# Fitting an antibody to a bacteriocin immunity protein

The starting design is an antibody Fv modelled against a bacteriocin immunity protein from Lactiplantibacillus fabifermentans, with its heavy chain making most of the contact. All structures and binding effects here are computed estimates, still to be confirmed by experiment.

The target: MRSEAKGIVRALYDDLSQAPVAGTADIMEVLGKVMQRLNDPDQSEVKIINRLAGYIAFTVFTNKIRFTKTQNLLVSQLMSAADNGLYQGNYGDKSWF

The starting design: VH: EVQLVESGGGLVQPGGSLRLSCAASGFDLSDYMIHWVRKAPGKGLEWVARILPEVGFLRYADSVKGRFTISADTSKNTAYLQMNSLRAEDTAVYYCSRETSPEKGGFDYWGQGTLVTVSS VL: DIQMTQSPSSLSASVGDRVTITCRASQDISKYLAWYQEKPGKAPKLLIYSADNLQSGVPSRFSGSRSGTDFTLTISSLQPEDFATYYCQQDGSMLITFGQGTKVEIK

Co-folded model of the target and the binder:
């Protein structure tokens, strides 16, 4: 049973497409890649989501991104799904995805 | 002028709770990683928790995970540390600090600290 | 977790001495290491960020260097105000780790 995380990722991707926010182009690209990775049953959802949460946080901090209220709710749900002890490495590395 | 001011420390019995505040001025709290760091008597610095308030990104040291909750109220430009199930080893001066930027690293501004004493 | 092994734990030195403090990371942290000075009753002060960049307002006698996972803080000519405890700190992962500290004392 896939968690709600895949639905949250899709909802965030769709909302950003309809209501673009400055500085989010790389986040959009990564969200698209994450949706593909989550379709693969051999991929660890926990590792993918934890890495994604770190990447979003890094990019928000770097680009001073201000999400809409709806986007912040979705991002907050994603941050809650992440496990802070599972993944280490350079959070800003887009090529991992 | 960038400033961080901690408050809310005090004496509490083991198993008790305490909430620390970190009032920020001179910058928008939403833009920065905010950290809690503690220094116990006779020991070194120990990182406790971090938050990026804009998105609610949180991380905790294993020693406090499940007992402490970091949060922020951006309308008050203030971060918080809710400490539950306190133990004697949580006795320390607690600092809040601001991370410079992700490409530089390091914590460029610190508050003066607030003392938490957990004792019978 | 990334562990930082800082050495020595303490040292005694005279004004004018060259002082070297080292930190070793348990795994690669790239350049993401900072050095702090702590004096009794005061908050830590950032000295060096990104391994070898001097923070604004810090005297040029302080310097940092990196070789792989080994990091060094050097004070070229120790001054009376430099007697303090020094910490390294990594931010190469989502979890932050400090070294154990090095106390620099008057000889």

Antibody residues carry H: or L: for the heavy or light chain and are numbered sequentially along each. Target residues have no prefix.

CDR-H2 lies across a hydrophobic patch running from Ala57 and Val60 to Val75 and Met79, while CDR-H3 meets the helical residues Phe58, Phe61 and Thr62. At one edge, H:Asp28, H:Asp31 and H:Glu54 form salt bridges with Arg66. Elsewhere, H:Arg59 and H:Tyr60 touch Asn84, and L:Met94 reaches Gly54 and Tyr91. Each design is compared with its parent, the best design up to that point.

## The hydrophobic patch and Arg66

Is H:Val55Asn a poorer binder than the parent? Yes, it is predicted to be poorer. In CDR-H2, the valine nestles among Val60, Phe67, Val75 and Met79. The variant cannot be placed reliably, but these nonpolar side chains would probably offer an amide little in return for the water it sheds.

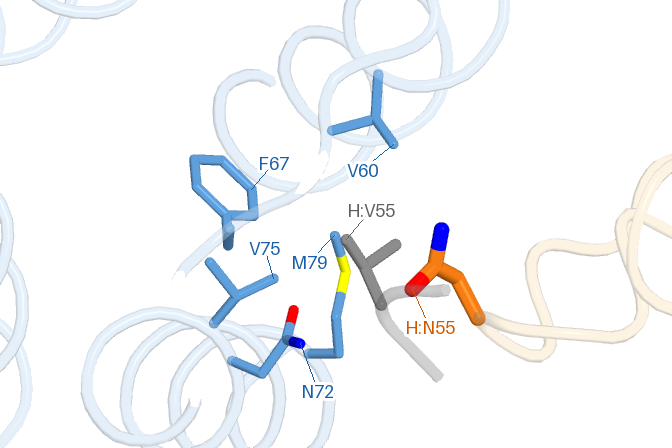
H:Val55Asn beside Val60, Phe67, Val75 and Met79, with the old side chain gray, the new one orange and the target blue. Each close-up shows one of several predicted models, with close polar atoms joined by dashes; the text goes by what most predictions agree on, which may be fewer bonds.

Is binding lost with H:Asp28Gly? Yes, predicted binding declines. This CDR-H1 aspartate pairs with Arg66, and without it no dependable pose emerges. Glycine removes the charge and may also loosen the loop, so either could be responsible.

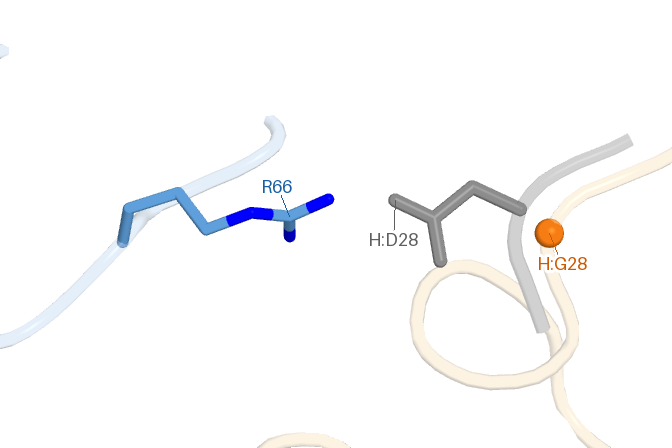
H:Asp28Gly near the target's Arg66.

Would you agree that H:Leu52Tyr improves on the parent? The prediction disagrees: it binds worse. The CDR-H2 leucine rests against Ala57, Val60 and Phe61. The tyrosine's pose is uncertain, though a rigid ring tipped with a hydroxyl may be too long and polar for that spot.

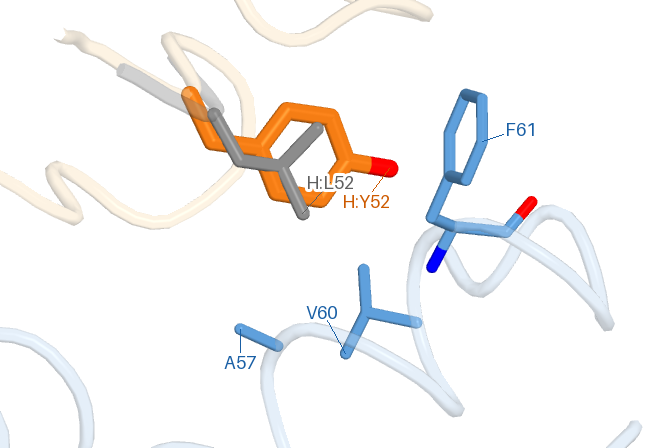
H:Leu52Tyr with Ala57, Val60 and Phe61.

What do H:Val55Ile and H:Glu103Gly together do to binding? They enhance it in the model. Isoleucine keeps the valine's neighbors, adds Ala57 and makes a backbone hydrogen bond to Ser76. In CDR-H3, a glutamate with no lasting contact becomes a glycine that grazes Phe58, Phe61 and Thr62. L:Met94 also picks up Tyr87, while H:Phe57 leaves Ala53.

A slightly larger hydrophobic residue plausibly fills the patch better, but the two changes share the credit. Both are carried forward.

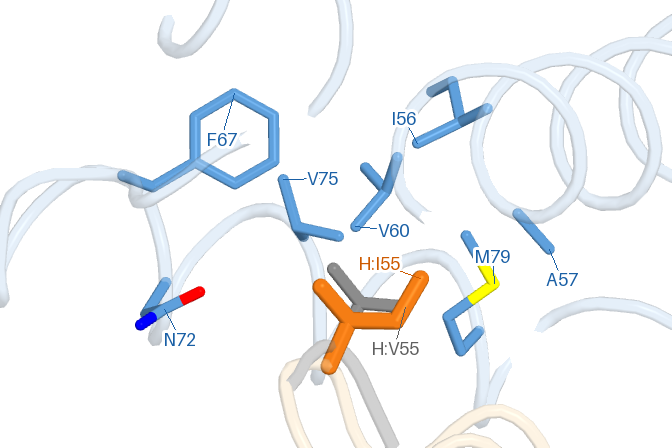
H:Val55Ile among Ala57, Val60, Phe67, Val75 and Met79.

Does H:Glu54His show enhanced affinity over the parent? No, its predicted affinity is comparable. Histidine stays against Arg66 and trades the salt bridge for a hydrogen bond to the Ile65 backbone, while H:Leu52 slips off Val60. The exchanges appear to cancel, and the parent stays.

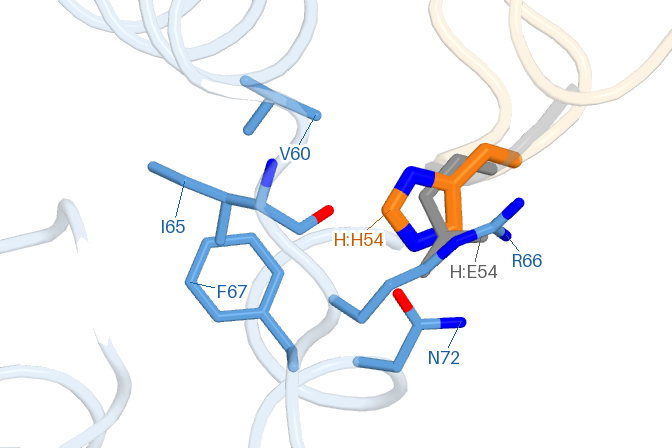
H:Glu54His beside Ile65, Arg66 and Phe67.

## Around the loop from Asn84 to Tyr91

Does L:Ser93Gln cost us anything? No, computed binding holds. The CDR-L3 serine only brushes Tyr87 and Gly89, whereas glutamine lies along Gln88 and Gly89 and hydrogen-bonds to the Gly89 backbone. That bond may merely replace one to water, and the change is not kept.

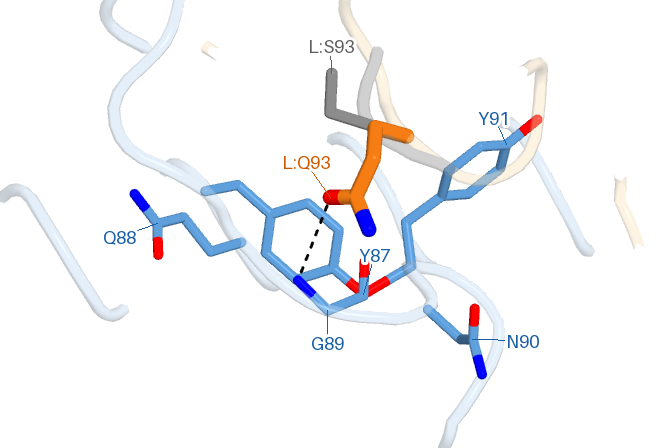
L:Ser93Gln along the target loop from Tyr87 to Tyr91.

Is H:Arg50Tyr a poorer binder than the parent? Yes, far poorer by prediction. The arginine hardly reaches Tyr91, and the variant has no trustworthy pose, so the contacts don't explain so large a drop. From the base of CDR-H2, arginine may be supporting the antibody's own loops.

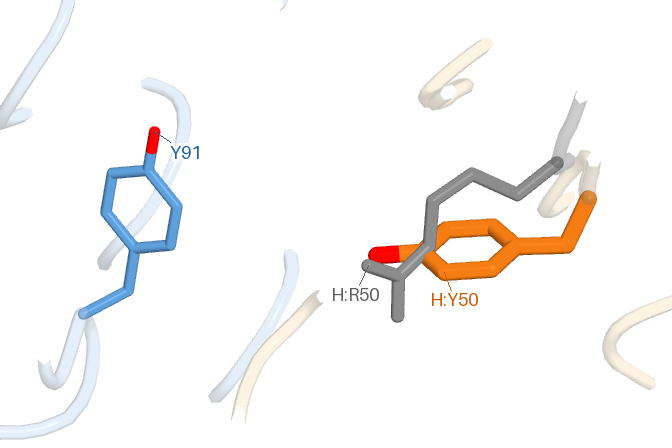
H:Arg50Tyr near the target's Tyr91.

Is binding lost with H:Arg59Tyr? Yes, it is expected to decline. This CDR-H2 arginine lies against Asn84, and the model cannot settle on a pose with tyrosine. A flexible, charged side chain may suit this polar edge better than a stiff ring.

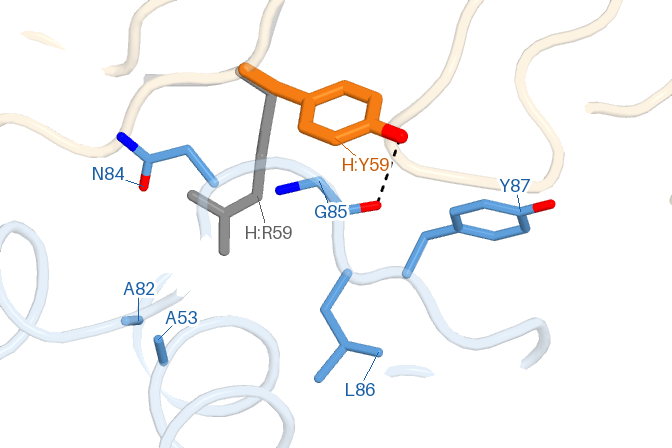
H:Arg59Tyr with Ala53, Asn84 and Leu86.

## The rim beside Arg66

Would you agree that H:Glu54Gln improves on the parent? The prediction agrees: it binds better. Glutamine gives up the contact and salt bridge with Arg66 and hydrogen-bonds to the Ile65 backbone. Farther away, H:Arg59 gains a hydrogen bond to Asn50.

Unlike a carboxylate, an amide can donate to a backbone carbonyl. Histidine reached the same backbone with no net benefit, so glutamine's shape probably matters too. H:Gln54 joins the parent.

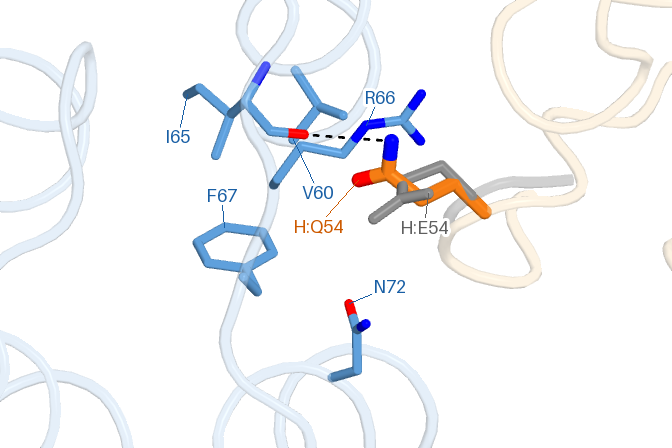
H:Glu54Gln beside Ile65, Arg66 and Phe67.

What do H:Ser30Gln and L:Gly92Trp together do to binding? They leave the estimate about unchanged. In CDR-H1, glutamine leans on Arg66, which serine only skimmed. In CDR-L3, tryptophan settles against Asn90, where glycine made light contact with Gly89, Asn90 and Tyr91. H:Gln54 adds a hydrogen bond to the Phe67 backbone, but H:Arg50 loses one it makes to Tyr91 in the parent. Neither change is kept.

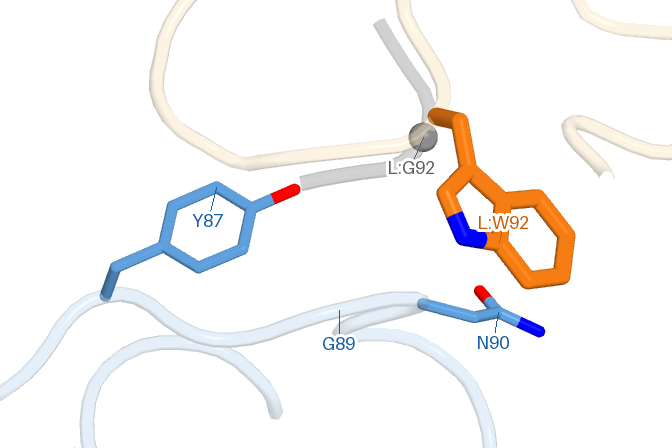
L:Gly92Trp near Tyr87, Gly89 and Asn90.

## CDR-L3 and the target loop

Does L:Gly92Tyr show enhanced affinity over the parent? No, the modelled affinity is comparable. Tyrosine spreads over Gln88, Gly89 and Asn90, and again the bond from H:Arg50 to Tyr91 disappears. This polar stretch seems to offer a ring little hydrophobic surface to bury, and glycine stays.

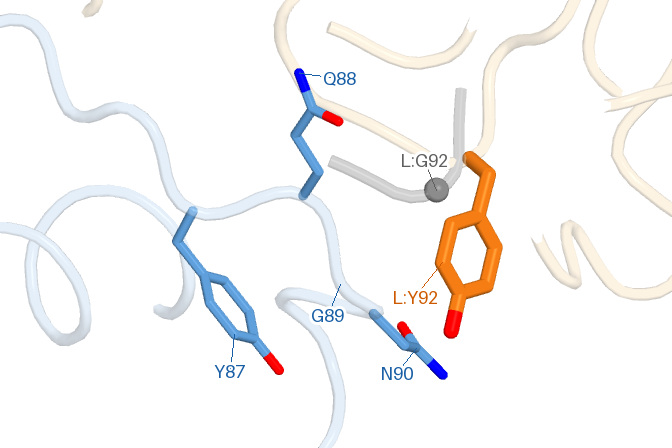
L:Gly92Tyr over Gln88, Gly89 and Asn90.

Does L:Met94Phe cost us anything? Yes, predicted binding falls. Methionine touches Asn50, Gly54 and Tyr91, and phenylalanine keeps only Gly54 and Tyr91. H:Arg50 loses its hydrogen bond to Tyr91, H:Arg59 switches from Asn50 to the Asp83 backbone, and L:Leu95 meets Asn84. In this parent, the ring appears to disturb its neighbors without finding new partners, so methionine stays.

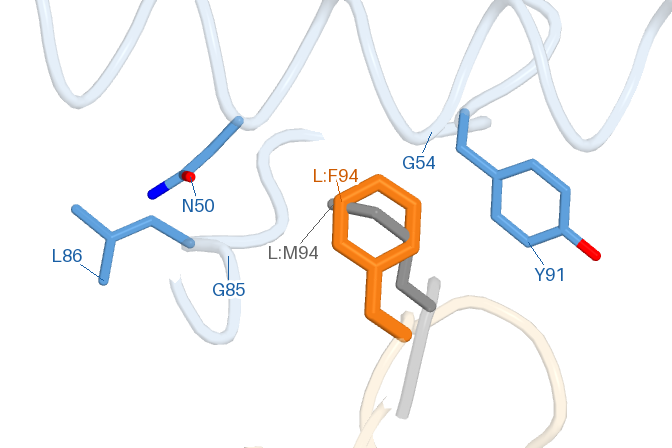
L:Met94Phe with Asn50, Gly54 and Tyr91.

## Between Phe58 and Tyr91

Is the design with H:Leu58Thr and H:Lys104Pro a poorer binder than the parent? No, it is predicted to be better. In CDR-H2, threonine has the same faint contact with Asn84 that leucine had. In CDR-H3, a lysine with no stable partner becomes a proline resting on Phe58. H:Gly103 forms a backbone-to-backbone hydrogen bond with Phe61, and H:Gln54 reaches Asn72 and the Phe67 backbone. Contacts from H:Tyr32 to Phe61, H:Met33 to Ala57 and H:Arg50 to Tyr91 are lost.

Proline may stiffen the loop while giving Phe58 a nonpolar face, although neither change is tested alone. Both are carried forward.

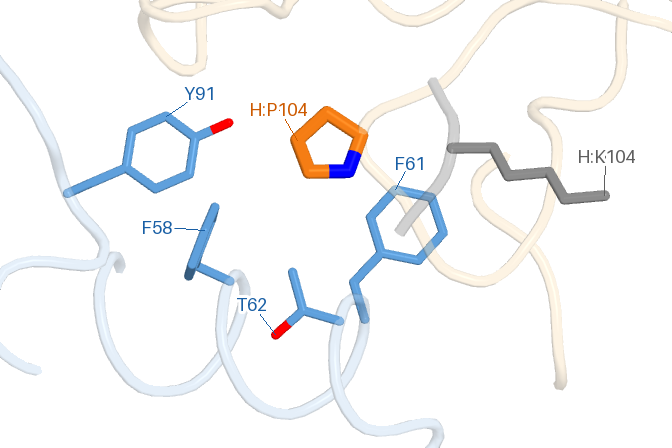
H:Lys104Pro near Phe58, Phe61, Thr62 and Tyr91, with the old binder laid onto the new pose.

Is binding lost with L:Met94Phe in this new parent? No, the model shows a large gain. Methionine here touches only Tyr91, while phenylalanine fits among Gly54, Phe58, Tyr87 and Tyr91, with a backbone hydrogen bond to Tyr91. H:Asp28 regains its salt bridge to Arg66, H:Leu52 meets Ala57 and H:Gln54 hydrogen-bonds to Asn72, though H:Gly103 loses its bond to Phe61.

The same change hurt before, and the two parents differ only by H:Leu58Thr and H:Lys104Pro. Those changes likely shift the fit so that the ring can join the target's aromatic cluster. L:Phe94 is kept.

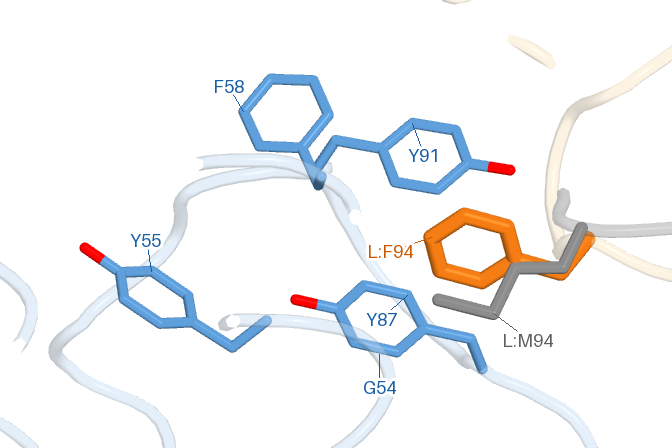
L:Met94Phe among Gly54, Phe58, Tyr87 and Tyr91.

Would you agree that pairing H:Glu99Asp with L:Ser93Arg improves on the parent? The prediction disagrees: it binds worse. The shorter CDR-H3 acid still meets Phe61. The serine, by now tucked against Leu86 with backbone hydrogen bonds to Tyr87 and Tyr91, gives way to an arginine that only skims Gly89, Asn90 and Tyr91. H:Pro104 gains Phe61, but H:Leu52 leaves Ala57 and Phe61, and H:Gln54 loses its bond to Asn72. Arginine may be too bulky for the close backbone approach, though the aspartate could contribute. The parent stays.

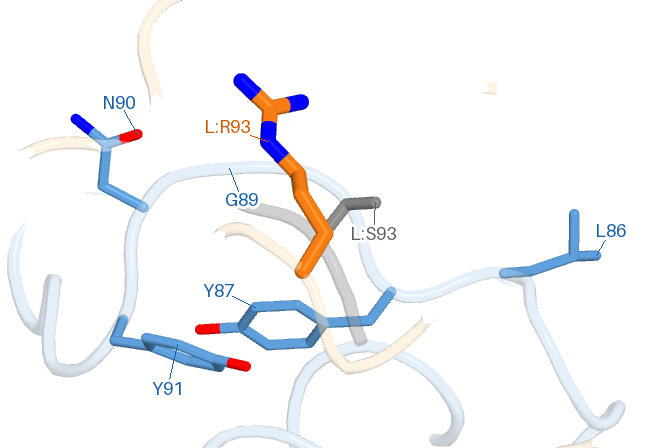
L:Ser93Arg beside Leu86, Tyr87, Gly89 and Tyr91.

What do H:Pro102Arg and L:Ser93Arg together do to binding? They severely impair it in the model. The CDR-H3 proline sits against Thr62, and its replacement finds no lasting partner. L:Arg93 touches Gly89 but again lacks the serine's backbone bonds. H:Met33 gains Ala57 and L:Asp91 gains Tyr91, while H:Leu52 loses Phe61 and H:Gln54 its bond to Asn72. Losing proline's rigidity may explain the deeper drop, but neither arginine is isolated, and neither is kept.

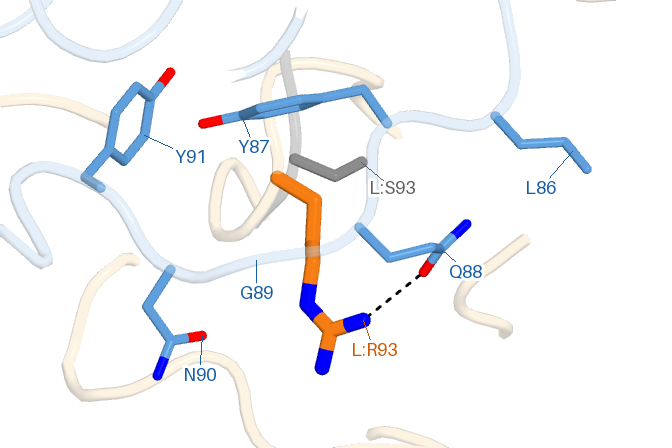
L:Ser93Arg along the target loop from Leu86 to Tyr91.

## The whole interface

The best design overall carries H:Glu54Gln, H:Val55Ile, H:Leu58Thr, H:Glu103Gly, H:Lys104Pro and L:Met94Phe. It has a confidently modelled interface and is predicted to bind far better than the start.

Its sequence: VH: EVQLVESGGGLVQPGGSLRLSCAASGFDLSDYMIHWVRKAPGKGLEWVARILPQIGFTRYADSVKGRFTISADTSKNTAYLQMNSLRAEDTAVYYCSRETSPGPGGFDYWGQGTLVTVSS VL: DIQMTQSPSSLSASVGDRVTITCRASQDISKYLAWYQEKPGKAPKLLIYSADNLQSGVPSRFSGSRSGTDFTLTISSLQPEDFATYYCQQDGSFLITFGQGTKVEIK

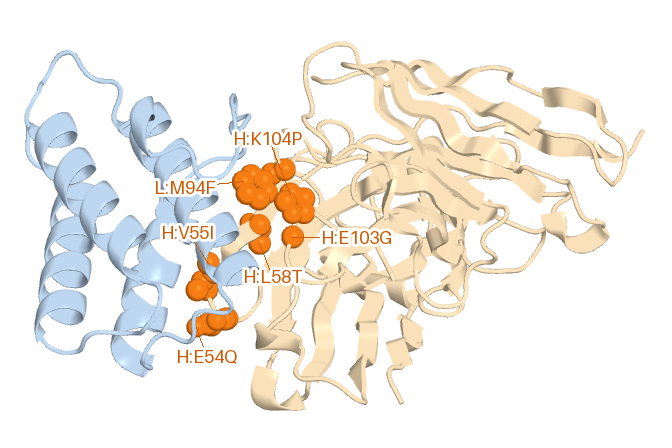
The final complex, with the target pale blue, the binder pale orange and side chains that differ from the start as orange spheres.

Against this target, the predictions favor aliphatic side chains on the hydrophobic patch: H:Leu52 over Ala57, Val60 and Phe61, and H:Ile55 reaching Phe67, Val75 and Met79. Beside Arg66, they favor keeping the acid at H:Asp28, with a neutral H:Gln54 bonding to the Ile65 and Phe67 backbone and to Asn72.

The aromatic cluster of Phe58, Tyr87 and Tyr91 suits L:Phe94, but only in the design with H:Thr58 and H:Pro104. Around it, the predictions favor a compact Pro-Gly-Pro from H:Pro102 to H:Pro104 and a small L:Ser93 close to the target backbone.

They disfavor asparagine in place of H:Val55, tyrosine in place of H:Arg50, H:Leu52 or H:Arg59, and both combinations containing L:Arg93. Extra contact with the polar stretch from Gln88 to Asn90 brings no predicted gain.